Antibody Fv substitutions against a bacterial glutaredoxin

The target is a bacterial glutaredoxin: MIEVTMYTTTTCPYCRNAKRLLDAKGIAYKEIDVRSVDVKNEMVSRSGRRTVPQIFFGNWHVGGFDDLAQLESEGGIDQVLNPRMAG

The starting Fv has this heavy chain (HC) and light chain (LC): VH: QVQLEQSGAEVKKPGSSVKVSCKASGPILKNFGISWVRQAPGQGLEWMGRIFVHNGKTNYAQKFQGRVTFTADKSTATSYMELRSLKSEDTAVYYCARLVWDERHLMIDVWGLGTTVTVSS VL: DIVMTQSPLSLPVIPGEPASISCRSSQSLLDSNGDNRVDWYLQKPGQSPQLLIYLASNRASGVPDRFSGSGSGTDFTLTISRVEAEDVGVYYCLQSLQRPRLTFGGGTKLEIK

Modelled complex:
């Protein structure tokens, strides 16, 4: 199973929206709290972005909340994460 | 295997409208998109826009914004493309093409055979 | 919108010889994941287009290994190592970086001399 990872902070509205979207779909995710310069640098290195949230499906950088929402509207979350269920 | 069945050829007068259908048959994905692409005689492929059948969301190429409407009937897995205010330069073969995700790539996996629309007085 | 420019417009070839088709984009097609968002299609005479190469260099299922794609950023090449008669048709590149917007190149007609 492809692991879903999300970089977040506790005061981030778009992070809350991303979690709601994944929760509504029953998709488990690993949350990485961006609490230090080291974790922020890790996120920037992986994503090329300085803002939260940043969402990954395995090693694939999906993007922030807007990117995740676009992927959902295109049927991509299910098709990518659960190809047998995409039917 | 999935096939896209398009409605038959049409001959139209300038100023009228045309509506082309595209029905997906065979093993059907729950969530998929349809791209509409046209090809004028002797010319290249021109992307017109796309619709996702499961939610009806559309995006139109700027050239066609305001003149084209895509609709979908999820229960019959059918998409429709309506082009209004036809001109002679709209004479073309109109293709539908299915959009699906393969890993991290949204790709066209199936093309219809095309529908010839001729606009002449 | 991203402009896709193909060259040459027409490419006459002798069977058995190599062919190269160029596609240039008005801006980089390299995304943050390192994927170049360009696909290649072939439209054989009287047929619908068919996918040959996706994400710049990956052959689609059933495509012979004489077809290869290369390039990065703004410059991409489709190469046929040994042209066969069945390869005639019009080749199109397609960008998908600006998803949901797609843009085709103008096409390159491959013909047998």

The Fv sits on a helical stretch of the target from Gln70 to Val80 and on the neighbouring strand at Trp60 and His61. Binder residues are marked HC or LC and numbered sequentially along each chain; unmarked residues are the target's. All structures and effects on binding here are computed, and none is measured. Each mutant is built on and compared with the incumbent, the best design so far.

HC I28L replaces a CDR-H1 isoleucine that has no lasting contact with the target. Predicted binding is essentially unchanged, and the starting design stays the incumbent. The leucine also stays clear of the target, which probably explains the tie.

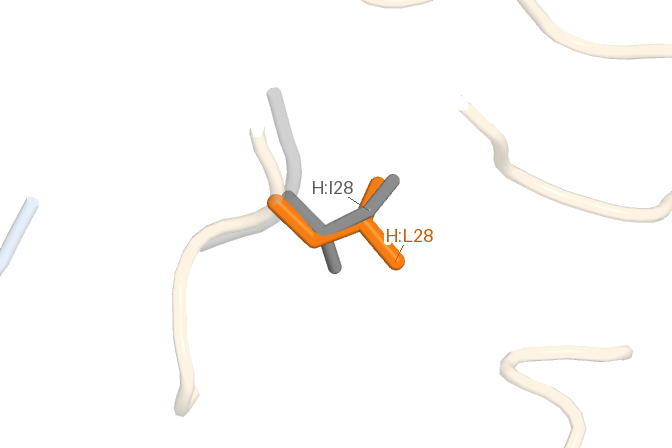
HC I28L, with no target residue near enough to draw; in close-ups the old side chain is gray, the new one orange and target residues blue. Only one of the repeated predictions is pictured each time, with dashes for its possible hydrogen bonds; the description keeps to bonds found in a majority of the models.

HC H54N comes with LC R99D. HC His54 hydrogen-bonds to the Ser73 backbone, while LC Arg99 forms a salt bridge with Glu74 and a backbone hydrogen bond to Gln70. The result is a large predicted loss, and the mutant cannot be placed reliably on the target. An aspartate facing Glu74 would turn attraction into repulsion, a plausible cause, though the two substitutions are not separated.

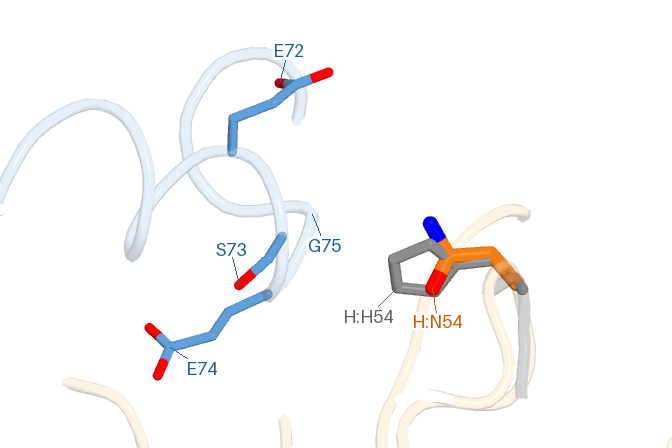
HC H54N, laid onto the incumbent's pose, near Ser73 and Glu74.

LC P100K changes a CDR-L3 proline that only grazes Gln70. It brings a predicted gain and becomes the incumbent. The lysine packs against Gln70, probably because its long side chain reaches further, and its charge may suit this acidic part of the target.

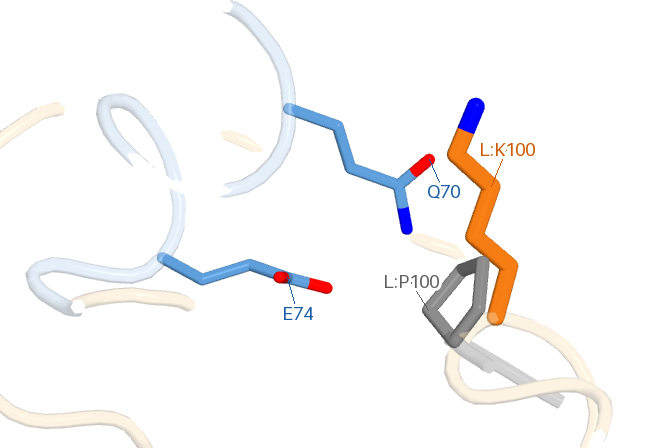
LC P100K with Gln70 and Glu74.

HC L29H removes a CDR-H1 leucine resting on Ala86 and Gly87, at the target's C-terminus. The prediction hardly moves, so the incumbent stands. The histidine lies against Gln79 instead, and HC Asn31 gains a hydrogen bond to Asp78, apparently an even trade of peripheral contacts.

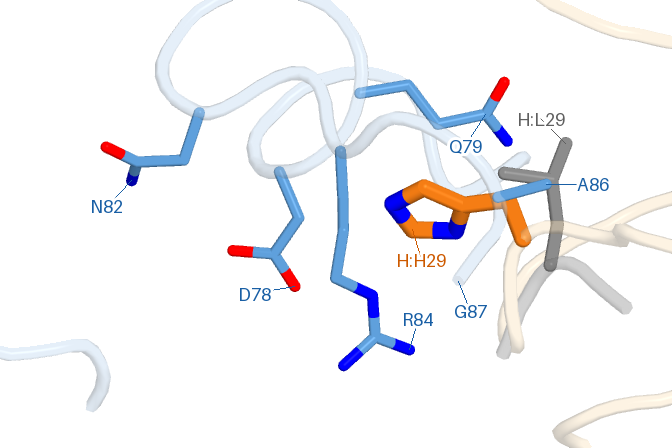
HC L29H with Asp78, Gln79, Ala86 and Gly87.

The next mutant combines HC E103G, where the CDR-H3 glutamate brushes Val80, with LC R99Q, where the arginine packs and pairs with Glu74. A large predicted loss follows. The glycine stays marginal, and the neutral glutamine scarcely reaches Gln70 or Glu74. The missing salt bridge is a likely cause, although glycine could also loosen CDR-H3.

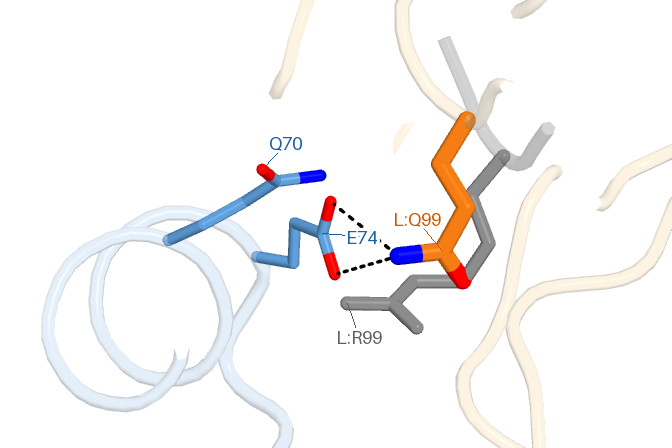
LC R99Q with Gln70 and Glu74.

HC L106K puts a positive charge in CDR-H3, where leucine lightly touches Glu74. This mutant shows a large predicted loss. The lysine forms a salt bridge with Glu74, but LC Arg99 gives up its own and turns to Asp67, and HC Trp101 loses its hydrogen bond to the Glu74 backbone. The added charge seems to displace better-placed partners.

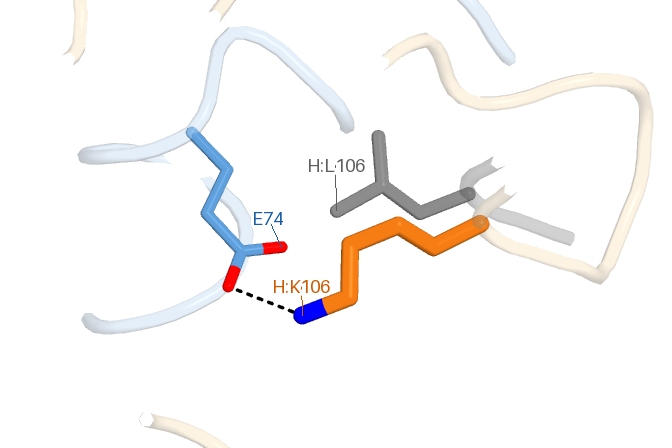
HC L106K beside Glu74.

HC N31H and LC R99K alter an asparagine whose backbone bonds to Gln79 and the arginine paired with Glu74. Together they give a predicted loss. The histidine packs on Gly75 without the Gln79 bond, the lysine makes only glancing contact with Glu74, and HC Trp101 loses its bond to that residue's backbone. Charge alone may be insufficient without arginine's reach, though either substitution could be responsible.

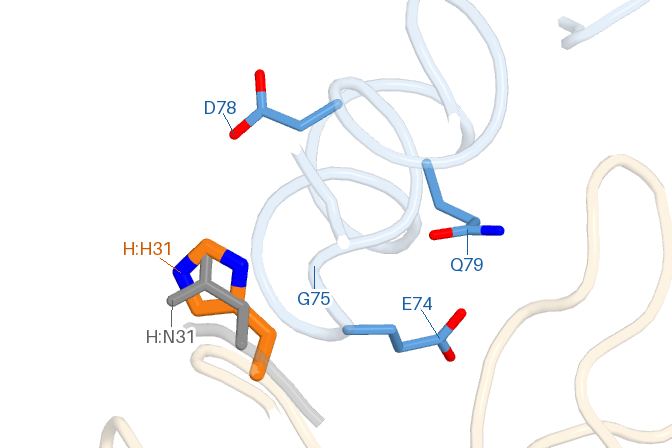
HC N31H with Gly75, Asp78 and Gln79.

HC E103Y replaces the glutamate at the edge of Val80, while LC K100P exchanges the lysine on Gln70 for the original proline. The pair is predicted to be level with the incumbent and is not kept. The tyrosine packs against Ile2, Trp60 and Val80 and hydrogen-bonds to the Phe57 backbone; the proline loses Gln70. Since lysine earlier outperformed proline, the tyrosine may be making up the difference on this hydrophobic patch.

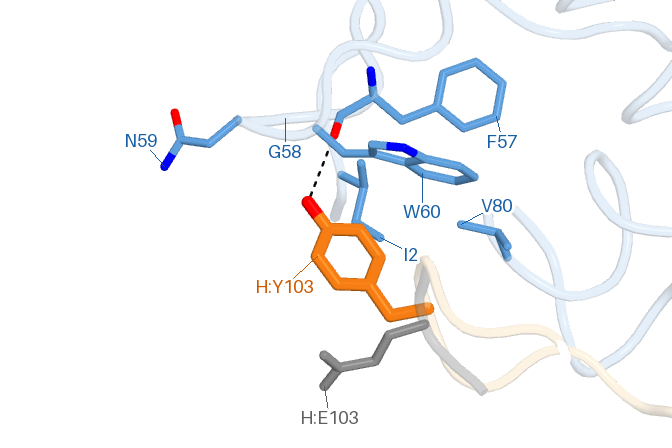
HC E103Y with Ile2, Phe57, Trp60 and Val80.

HC N31Q and HC N55L replace two asparagines, one bonded through its backbone to Gln79, the other to the backbone of Ser73. There is no clear predicted change, and neither is retained. The glutamine keeps the Gln79 bond and adds contacts with Gly75 and Asp78, while the leucine packs on Ser73. These positions may be tolerant, or the effects may cancel.

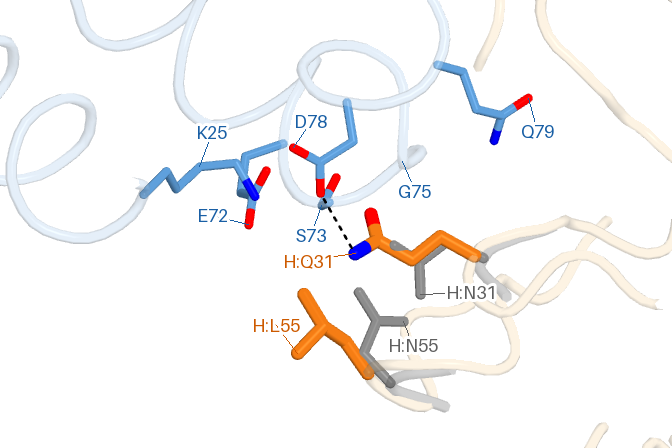
HC N31Q and HC N55L with Ser73, Gly75, Asp78 and Gln79.

HC E103Y, again replacing the glutamate near Val80, is now paired with LC S32R, at a CDR-L1 serine that hydrogen-bonds to His61. The outcome is a predicted gain, and both substitutions enter the incumbent. The tyrosine repeats its contacts with Ile2, Phe57, Trp60 and Val80. The arginine keeps the His61 bond, packs on that residue and bonds to the Val62 backbone, despite the like charge of Arg49 nearby. Both probably help by covering more of the strand region, but their shares are unknown.

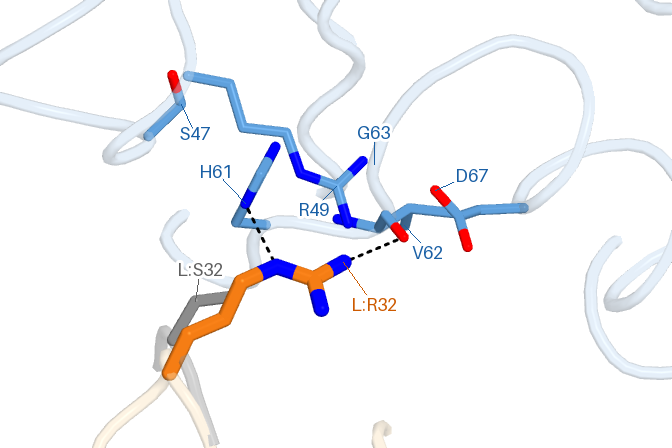
LC S32R with Arg49, His61 and Val62.

HC W101Y comes with LC R32K. The tryptophan lies among Trp60, Leu71, Glu74, Gly76, Gln79 and Val80 and bonds to the Glu74 backbone; the arginine holds His61 and Val62. A predicted loss leaves the incumbent in place. The smaller ring misses Trp60 and the Glu74 backbone bond, the lysine drops the His61 hydrogen bond, and HC Tyr103 loses Ile2 and Phe57. Either replacement may fit its site less completely.

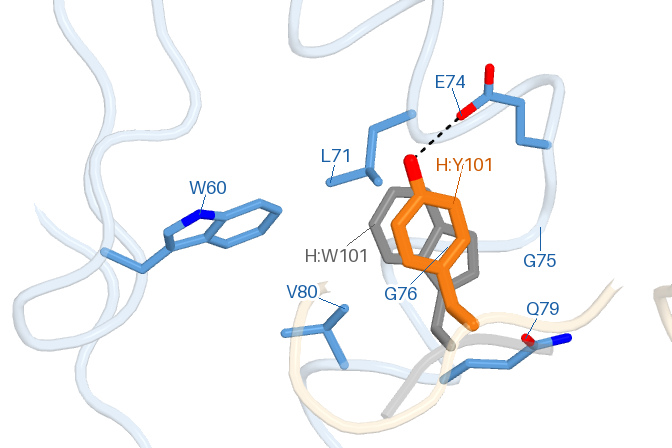
HC W101Y with Trp60, Leu71, Glu74, Gln79 and Val80.

HC R50H and HC N55H remove, from CDR-H2, a salt bridge with Glu74 and a hydrogen bond to the Ser73 backbone. Predicted binding holds steady, and the incumbent remains. HC His50 makes no stable contact, and HC His55 rests on Ser73. This salt bridge seems dispensable, perhaps because LC Arg99 still pairs with Glu74.

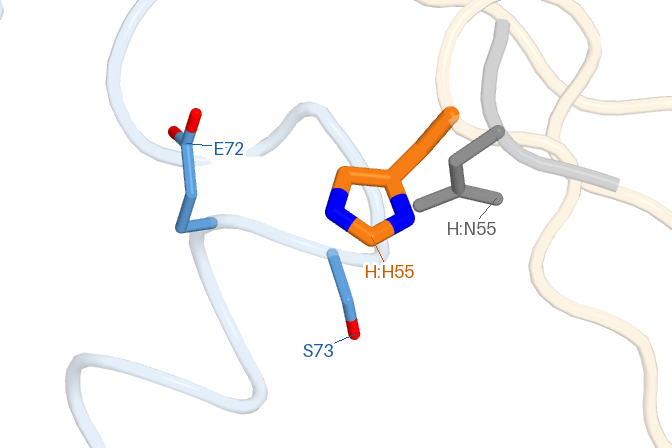
HC N55H with Glu72 and Ser73.

HC F52L shrinks a CDR-H2 phenylalanine that packs against Glu74. It registers a predicted loss. Leucine still touches Glu74, but HC Arg50 lets go of that residue and HC Trp101 loses its bond to the backbone there. The flat ring may help hold these neighbours in position.

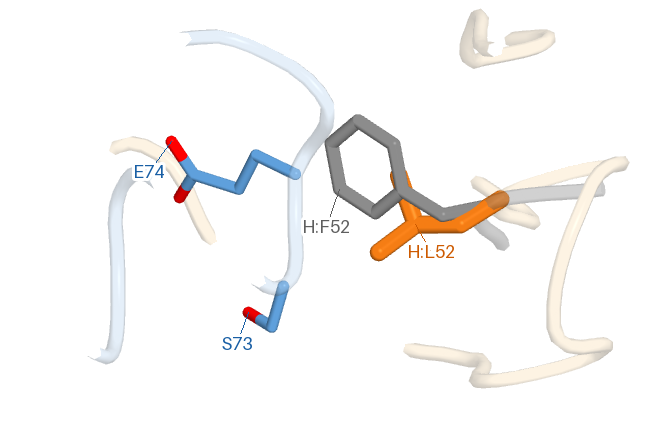
HC F52L with Ser73 and Glu74.

HC H54K replaces the histidine bonded to the Ser73 backbone. The predicted effect is negligible, and the mutant is set aside. Lysine finds no steady partner, but HC Asn31 picks up a bond to the same backbone and may compensate. This tolerance points toward LC R99D in the earlier loss with HC H54N, without proving it.

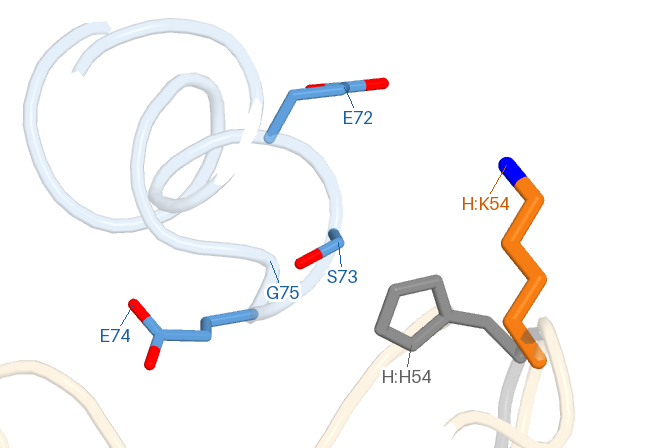
HC H54K with Ser73 and Glu74.

HC F52W enlarges the ring lying on Glu74. The mutant comes out with a predicted loss. Tryptophan still packs there, while HC Arg50 no longer does. The contacts explain little, but with both a smaller and a larger side chain falling short, a close fit to phenylalanine seems likely.

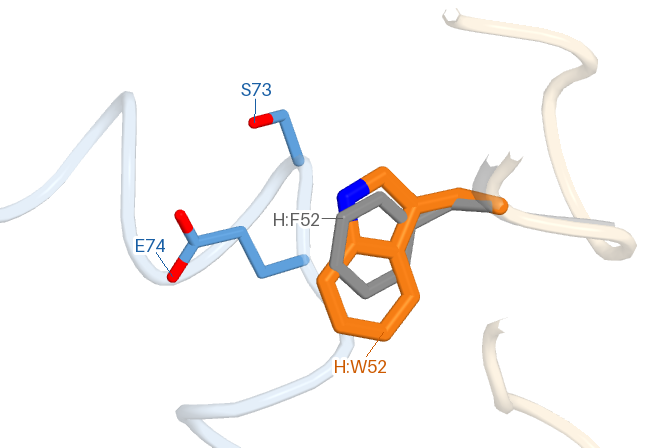
HC F52W with Ser73 and Glu74.

HC F52V and HC L106I change the phenylalanine on Glu74 and the leucine that skims it. They produce a predicted loss. Valine keeps contact, isoleucine has none that lasts, and HC Trp101 loses both its packing and its backbone bond at Glu74. This fits a preference for phenylalanine, though the isoleucine may contribute.

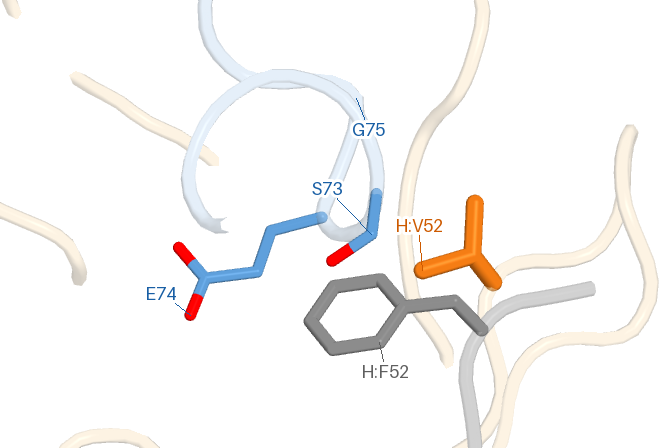
HC F52V with Ser73, Glu74 and Gly75.

HC V100F replaces a CDR-H3 valine in faint contact with Gln79, and LC Q98N a CDR-L3 glutamine away from the target. Neither a gain nor a loss is predicted, so the incumbent stays. The phenylalanine is just as marginal and the asparagine makes no steady contact, suggesting that neither side chain works at the interface.

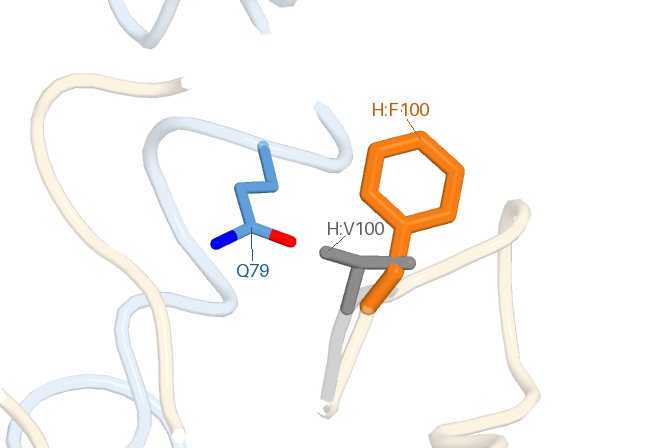
HC V100F near Gln79.

HC F52L, at the ring on Glu74, is combined with HC V100P, at the valine near Gln79. The predicted loss is large. Leucine still packs on Glu74 and proline remains peripheral, but HC Asn31 and HC His54 lose their bonds to Gln79 and Ser73 and shift to other partners. As HC F52L alone costs less, proline probably adds the damage by constraining the backbone next to HC Trp101.

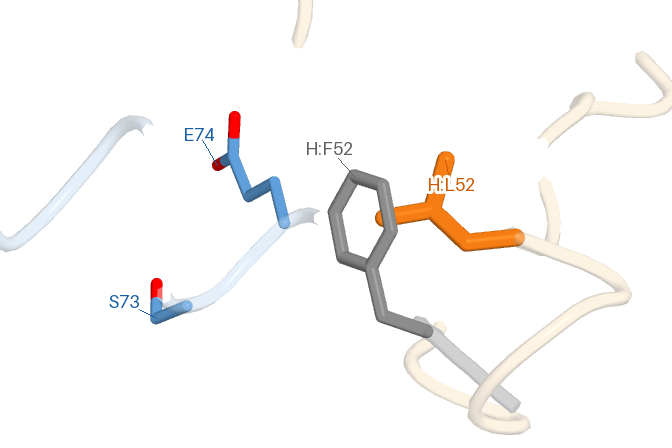
HC F52L in the double mutant, with Ser73 and Glu74.

The best design overall carries HC E103Y, LC S32R and LC P100K, with a confidently modelled interface and a large predicted gain over the start: VH: QVQLEQSGAEVKKPGSSVKVSCKASGPILKNFGISWVRQAPGQGLEWMGRIFVHNGKTNYAQKFQGRVTFTADKSTATSYMELRSLKSEDTAVYYCARLVWDYRHLMIDVWGLGTTVTVSS VL: DIVMTQSPLSLPVIPGEPASISCRSSQSLLDRNGDNRVDWYLQKPGQSPQLLIYLASNRASGVPDRFSGSGSGTDFTLTISRVEAEDVGVYYCLQSLQRKRLTFGGGTKLEIK

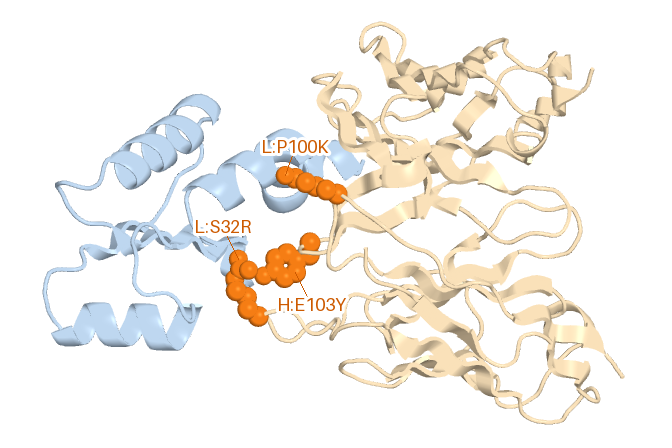
The final complex, with the target pale blue, the binder pale orange and the side chains that differ from the start as orange spheres.

The predictions favor a binder built around Glu74 and the hydrophobic surface beside it. They favor tryptophan at HC 101, spanning Trp60, Leu71 and Val80, phenylalanine at HC 52 against Glu74, and arginine at LC 99 for the salt bridge, although the tryptophan and arginine are only ever replaced in double mutants. Further out, they favor lysine at LC 100 on Gln70, and the combination of tyrosine at HC 103 on the Ile2 and Trp60 patch with arginine at LC 32 along His61 and Val62. HC 28, 29, 50, 54 and 55 appear more forgiving. The changes to avoid are a competing positive charge at HC 106, a smaller or larger side chain at HC 52, proline at HC 100 and, probably, any replacement of LC Arg99, particularly an acidic one.